Biochemist: The target is a cytosolic protein from Bacillaceae.

Target sequence: MGLLTRFNRICETSDKNKLPELRTHYYKANSAKAFAAVEEVLRSIPNCRIVNISKEHGEVSAELPSPHSFLVVTIVAVQPNETAVDFIISSERTSLTGMFPSLKKQAVALYQELDQKLPYLSKGKP

Starting binder sequence: SLLFLEWYASQLANFADAFRENGINPEQSPEFQAVRAELAELVGGQIEKMAEREREYERALRRLRGEPPSEDDEDDQ

Modelled complex:
């Protein structure tokens, strides 16, 4: 039994995620456009604080509210007009009790907002 | 990547604080050492995933140009 699973304090999206709603979204856009859309989504969230931006590495970190969590977004083009966006969201609480359902809701909501701003192409790797 | 290292450090601090709030010294806990190892594996996996996506991008550019993987553009002009 893994300790991270026992505490359920981390929610990650990925290409082959067991949960379909946490599979990586791919957009028909270059990385610069995808990056701008991610920033726009984060800035639209009340009480969200962007902590760091690294365009060179395709990364953004932010603090999310409700629940208070730490987000890292990765934005990587896989073709000139196709970009993958992934999240890792972790609990900022010191409790050892799990929060995965709340973190999952945050990830799904972020994808729903991005899907409205970018041309959605696919979910996960075919 | 720098942001995943910052994330790693933040997660270690959060878990250490959680252990302390439960009366466990993280520096002497095998369970905390296992958490550290699992976080390190997760960070390593993210770095590897980013690298594979970069290689996928490079392969896609070669396919769009109609080039073999190891050749440059000199012959195709």
């Amino acid at each position: 039994m893994g300790l991270l699973t026992r505490f359920n304090r981390i929610c990650e999206t990925s290409d082959k995620n067991k949960l379909p709603e946490l599979r990586t979204h791919y957009y028909k856009a270059n990385s610069a456009k995808a990056f701008a859309a991610v920033e726009e989504v984060l800035r639209s969230i009340p009480n969200c604080r962007i902590v760091n931006i690294s365009k060179e590495h395709g990364e953004v970190s932010a603090e999310l509210p409700s629940p208070h969590s730490f987000l890292v977004v990765t934005i990587v083009a896989v073709q000139p007009n196709e970009t993958a966006v992934d999240f890792i969201i972790s609990s900022e609480r010191t409790s050892l009790t799990g929060m995965f359902p709340s973190l999952k809701k945050q990830a799904v909501a972020l994808y729903q907002e991005l899907d409205q701003k970018l041309p959605y192409l696919s979910k996960g790797k075919p | 990547s720098l942001l995943f290292l910052e994330w790693y450090a933040s997660q270690l601090a959060n878990f250490a604080d959680a252990f302390r709030e439960n009366g466990i010294n993280p520096e002497q806990s095998p369970e905390f050492q296992a958490v550290r190892a699992e976080l390190a594996e997760l960070v390593g996996g993210q770095i590897e995933k980013m690298a594979e996506r970069e290689r996928e991008y490079e392969r896609a550019l070669r396919r769009l140009r109609g080039e073999p993987p190891s050749e440059d553009d000199e012959d195709d002009q």

Structural biologist: Every structure and binding outcome here is computed rather than measured.

Biochemist: What does R53→E, in the binder's second helix, do?

Structural biologist: Predicted binding is greatly reduced. Binder R53 forms salt bridges with target D15 and D86 and lies against V76, V78 and A84. The variant cannot be placed reliably, but a glutamate would presumably be repelled by those aspartates.

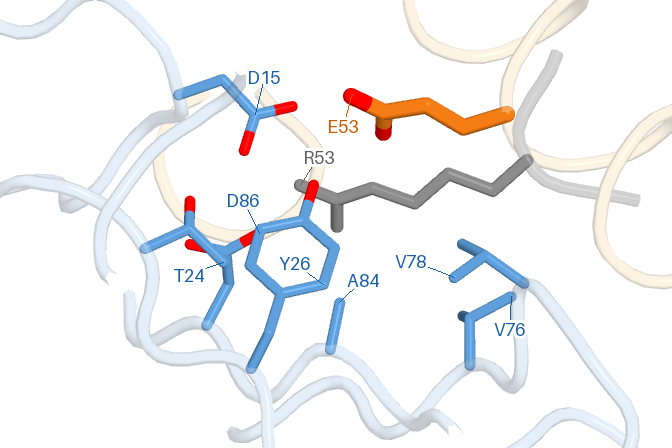
R53→E overlaid on the earlier pose, with the old side chain gray, the new one orange and target residues, including D15 and D86, blue. Only one of the repeated predictions is pictured each time, with dashes for its possible hydrogen bonds; the text follows the consensus of the predictions, so the two can differ.

Biochemist: And M50→I/E56→P, in the same helix?

Structural biologist: Predicted affinity is far lower. Binder M50 rests on target T74 and V76, while binder E56 touches target V78 and pairs with K125. No dependable pose emerges. Proline may disrupt the helix and branched isoleucine may fit poorly, but their effects cannot be separated.

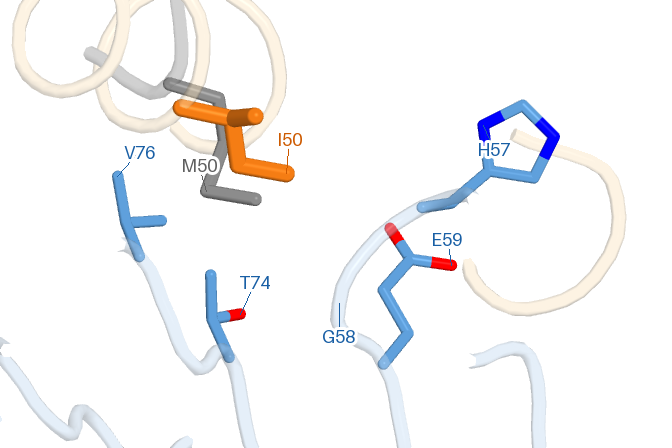
M50→I beside target E59, T74 and V76.

Biochemist: How does L3→H, in the first helix, fare?

Structural biologist: It reduces predicted binding. The binder's leucine lies against target N52, E59 and V60. Where histidine would sit is uncertain, though a flat, polar ring may cover this surface less well.

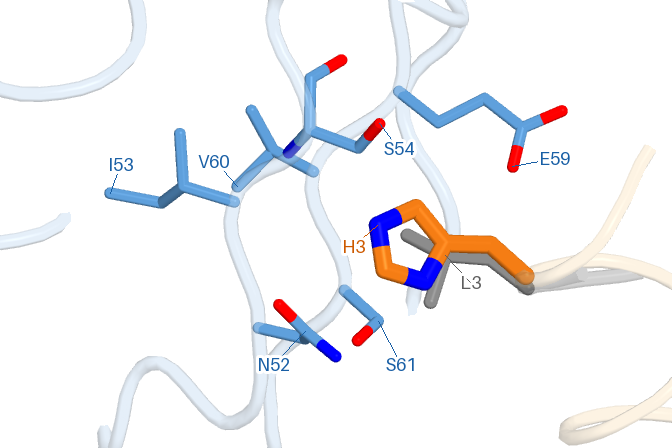
L3→H near target N52, E59 and V60.

Biochemist: What about F19→S, further along that helix?

Structural biologist: Predicted binding is sharply reduced. Binder F19 contacts L96 in a target loop. The variant's placement is unresolved, but small, polar serine probably cannot replace that hydrophobic contact.

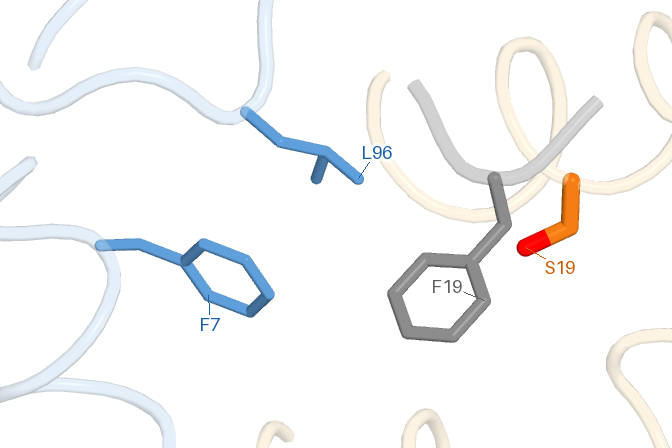
F19→S overlaid on the earlier pose, with target F7 and L96.

Biochemist: What happens with F4→L, near the binder's N terminus?

Structural biologist: Predicted affinity is much higher, making this the best design so far. Phenylalanine touches target E59, V72, T74 and I88, whereas leucine packs against just V72 and T74. Elsewhere, the backbone of binder L2 gains a hydrogen bond to target E59, binder R53 gains one to target Y26, and binder L42 meets target I88. The smaller side chain may let both helices settle better onto the target's strands.

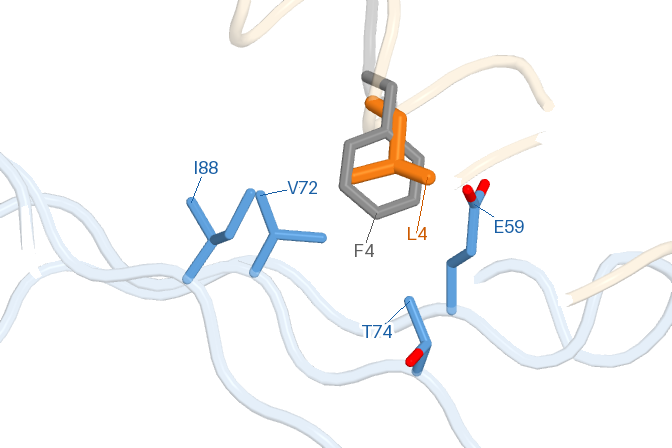
F4→L among target E59, V72, T74 and I88.

Biochemist: With that leucine carried forward, what does V35→L/M50→Q do?

Structural biologist: Predicted binding is reduced. In the second helix, binder residue 35 trades target L3 and F7 for R6, while binder Q50 keeps methionine's contacts with target T74 and V76. Binder L2 loses its bond to target E59. Either edit could be weakening hydrophobic packing.

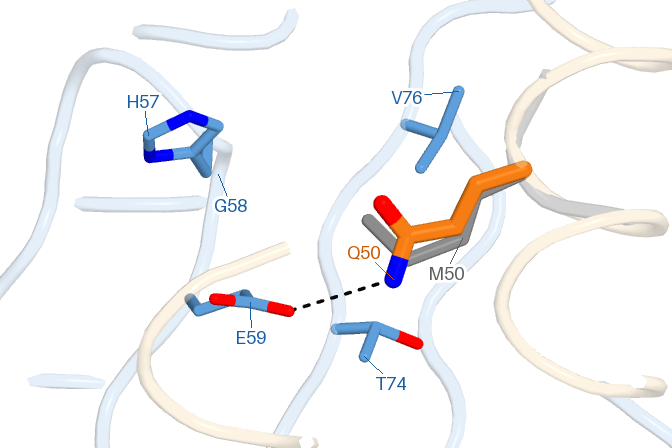
M50→Q beside target T74 and V76.

Biochemist: And L3→Y/K49→Y, one edit in each helix?

Structural biologist: That pair gives far lower predicted affinity. Binder L3 sits against target N52, E59, V60 and S61, and binder K49 makes a salt bridge with target D86. Neither tyrosine can be located with confidence. Added bulk at the first site and lost charge at the second are both plausible causes.

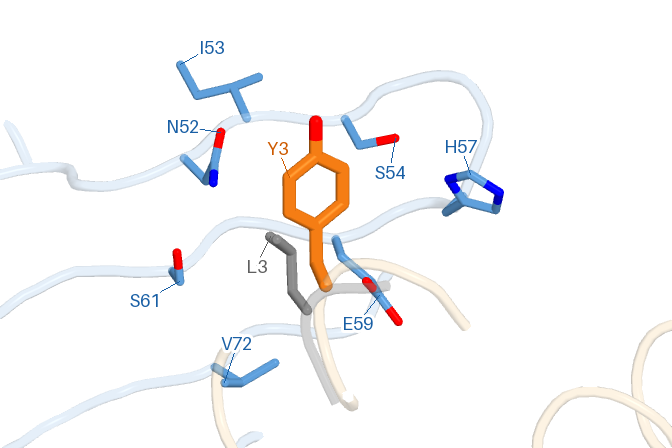
L3→Y near target N52, E59 and S61.

Biochemist: What comes of E31→G, in the second helix?

Structural biologist: Predicted affinity is lower. Binder E31 only grazes target L3 and R6, and glycine makes no lasting contact. Further away, binder L4 leaves target T74, binder F15 leaves target L4, and binder R53 loses its bond to target Y26. Glycine's flexibility may loosen the helix, which would explain such distant effects.

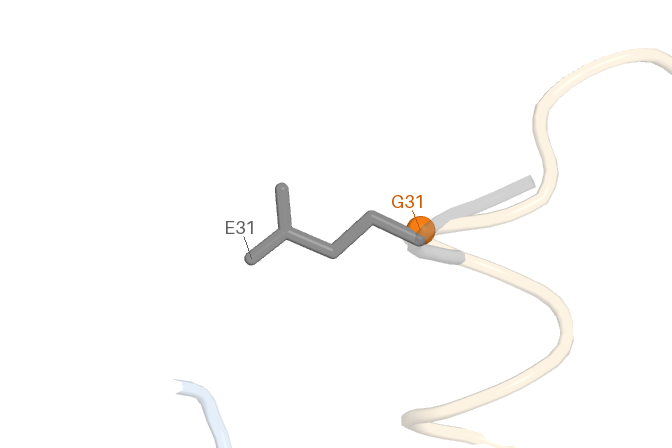
E31→G with the old binder overlaid on the new pose and no target residue near enough to draw.

Biochemist: How about L3→F/W7→F, both in the first helix?

Structural biologist: Predicted binding is strongly reduced. Binder F3 adds target I53 and S54 but gives up S61. Binder F7 still touches target V72, I88 and S90, but lacks tryptophan's contact with I10 and its hydrogen bond to S90, having no ring NH to donate. That loss may matter, although the pair doesn't isolate it.

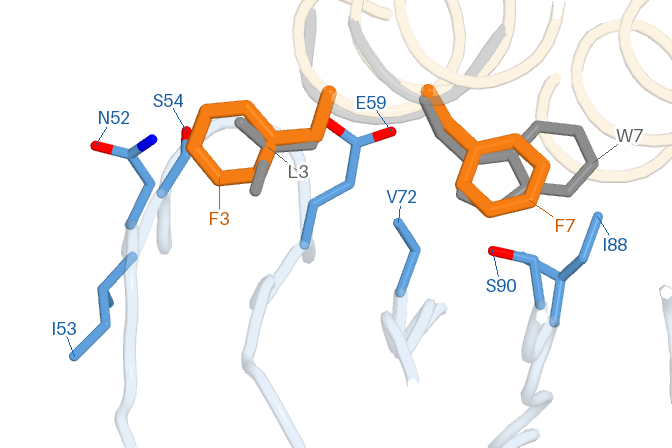
L3→F/W7→F with target N52, E59, V72, I88 and S90.

Biochemist: What does R53→Q give?

Structural biologist: Much lower predicted affinity. Glutamine stays against target V76 and V78 but loses the salt bridges to D15 and D86 and the hydrogen bond to Y26. New bonds from binder Q46 and K49 to target T74 and T24 don't compensate. Since neutral and acidic replacements both fare badly, arginine's charge and reach seem important.

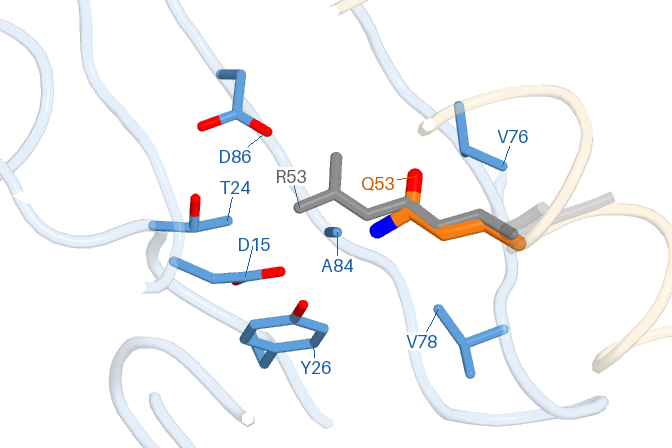
R53→Q among target D15, Y26, V76, V78 and D86.

Biochemist: And E31→D?

Structural biologist: Predicted binding is essentially unchanged, so the edit isn't kept. The aspartate and binder A34 now rest on target L3, while contacts with target S61 and I88 slip elsewhere. Taken with the glycine variant, this suggests that having a side chain here matters more than its exact length.

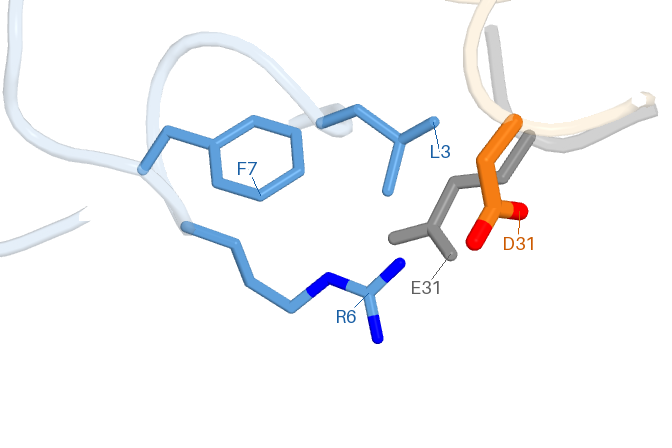
E31→D near target L3, R6 and F7.

Biochemist: What about Q46→Y/Y57→V, in the second helix?

Structural biologist: Predicted affinity is far lower. Binder Q46 hydrogen-bonds to target E12, and binder Y57 spreads across target A77 through P80. The variant has no trustworthy pose. Tyrosine might crowd the first site, or valine might cover too little of the second.

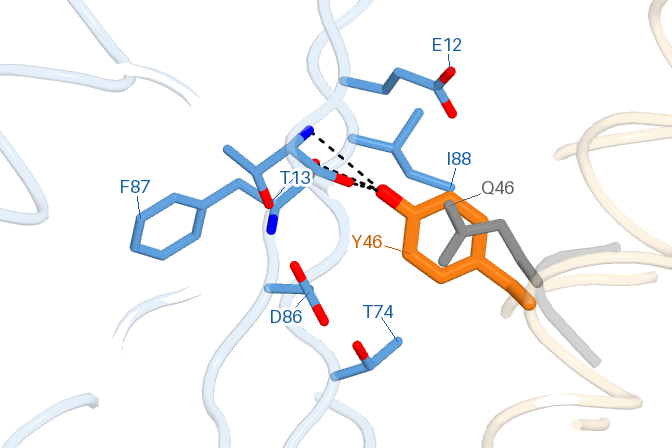
Q46→Y beside target E12, T13 and I88.

Biochemist: How does Q11→T, in the first helix, fare?

Structural biologist: It improves predicted binding and is carried forward. Threonine keeps the hydrogen bond to target S90 and adds contact with I10. Binder W7 now reaches target I89 and bonds to the backbone of target F70, which binder S10 also touches. Some contacts lapse, including the backbone bond between binder Y57 and target V78, but the shorter side chain seems to let this stretch of helix nestle closer.

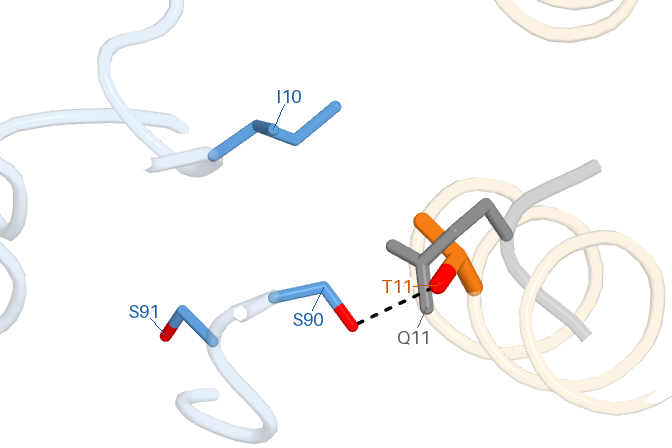
Q11→T with target I10, S90 and S91.

Biochemist: On that design, what does L3→F do alone?

Structural biologist: Predicted affinity is lower. The ring retains leucine's neighbours and adds target I53, S61 and V72, while binder N14 loses touch with target E92. The contacts don't readily explain the result, and touching more residues need not mean fitting better.

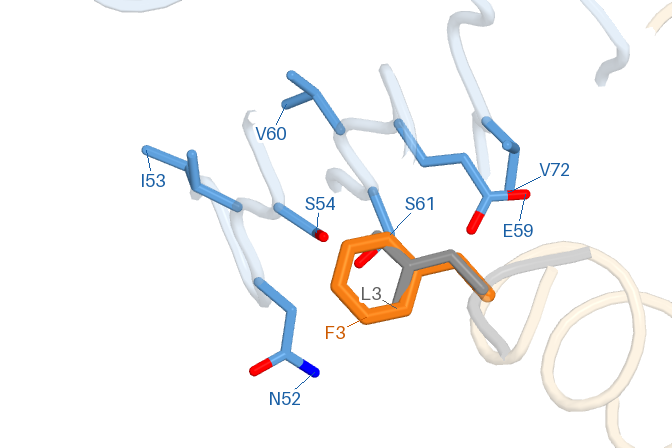
L3→F among target N52, I53, E59, S61 and V72.

Biochemist: And S10→R/Q46→K, one edit in each helix?

Structural biologist: Predicted binding is improved, and both edits join the best design so far. Binder R10 keeps serine's contact with target F70 and adds salt bridges to E63 and E92. Binder K46 turns a hydrogen bond with target E12 into a salt bridge, touches target I88 and bonds to the backbone of target T13. Both put positive charge beside acidic residues, so either or both may be responsible.

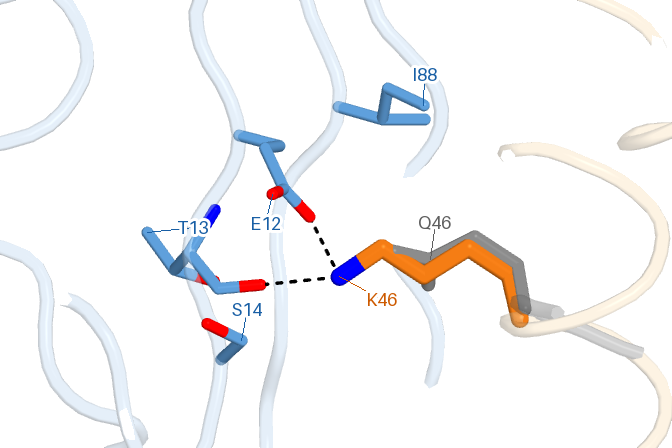
Q46→K beside target E12, T13 and I88.

Biochemist: From there, what happens with T11→M?

Structural biologist: Predicted binding is reduced. Methionine touches target R9 as well as I10 and S90, but lacks the hydroxyl that bonds to S90. Binder W7 also loses its bonds to the target backbone at F70 and I88, and its contact with I89. This again suggests that a compact, polar side chain suits the site.

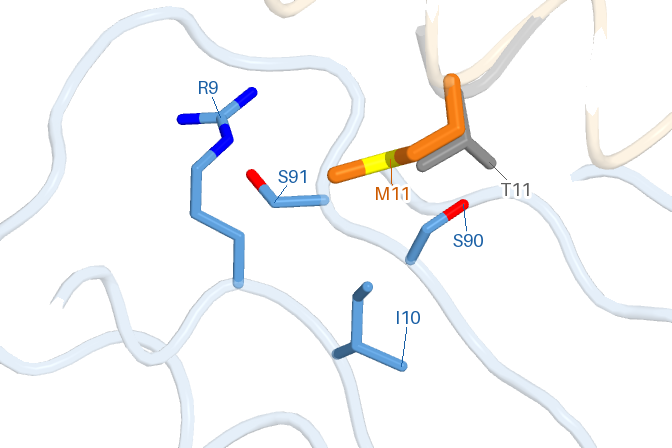
T11→M with target R9, I10 and S90.

Biochemist: What does L3→I/E38→Y give?

Structural biologist: Predicted affinity is about the same, and neither edit is kept. Isoleucine occupies much the same patch as leucine, without the backbone bond to target E59. Binder E38, in the second helix, hydrogen-bonds to the backbone of target L3 and L4, whereas tyrosine lies against target R6, F7 and I10. New packing may offset lost bonds, or the edits may offset each other.

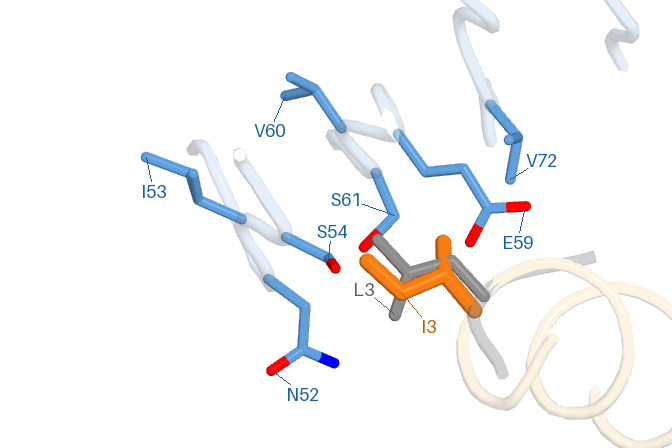
L3→I near target N52, S54, E59 and V72.

Biochemist: And E21→K, in the first helix?

Structural biologist: Predicted binding is effectively unchanged, so glutamate stays. Both side chains rest on target T94, an uncharged loop residue, which suggests that the sign of the charge matters little there.

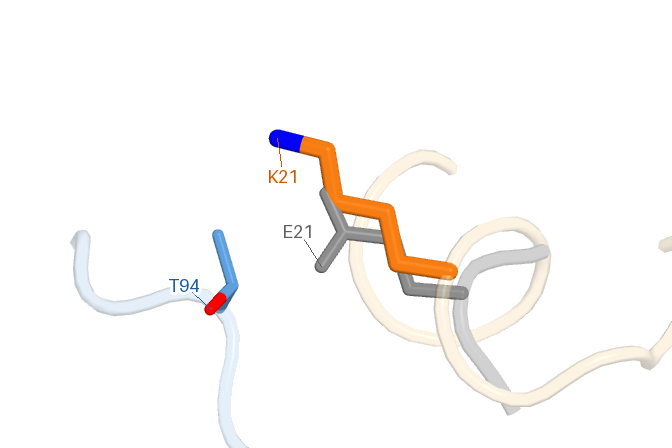
E21→K beside target T94.

Biochemist: Which design is best overall?

Structural biologist: The one carrying F4→L/S10→R/Q11→T/Q46→K. Its predicted affinity is far higher than the starting design's, and its interface is modelled with confidence.

Final binder sequence: SLLLLEWYARTLANFADAFRENGINPEQSPEFQAVRAELAELVGGKIEKMAEREREYERALRRLRGEPPSEDDEDDQ

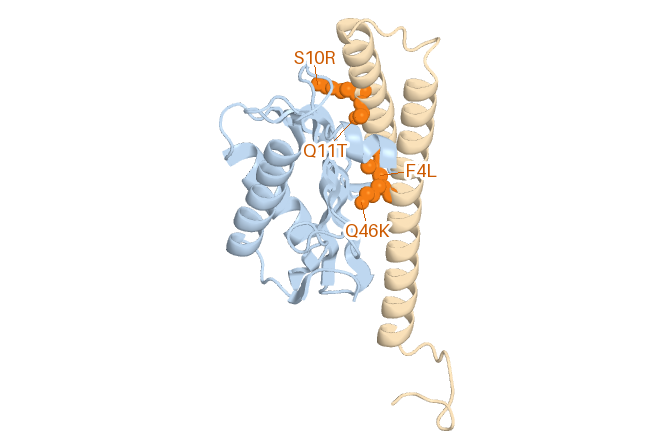
The whole final complex, with the target pale blue, the binder pale orange and side chains that differ from the start as orange spheres.

Biochemist: So what does this target want from a binder?

Structural biologist: The predictions favor positive charge facing its acidic residues. The clearest case is binder R53 against target D15 and D86. Binder R10, near target E63 and E92, and binder K46, near target E12, are supported as a pair.

Along the target's strands, they favor modestly sized side chains: leucine at binder positions 3 and 4, and threonine at 11 to hydrogen-bond with target S90. Between them, binder W7 supplies both packing and hydrogen bonds, though no variant changes it alone. Binder position 19 appears to need a large hydrophobic side chain against target L96, while position 21 accepts either charge and position 31 either acid.

On the binder, the predictions argue against removing the positive charge at 53, placing rings at 3 or 4, lengthening residue 11, shrinking residue 19 to serine, or putting glycine, and possibly proline, into the second helix.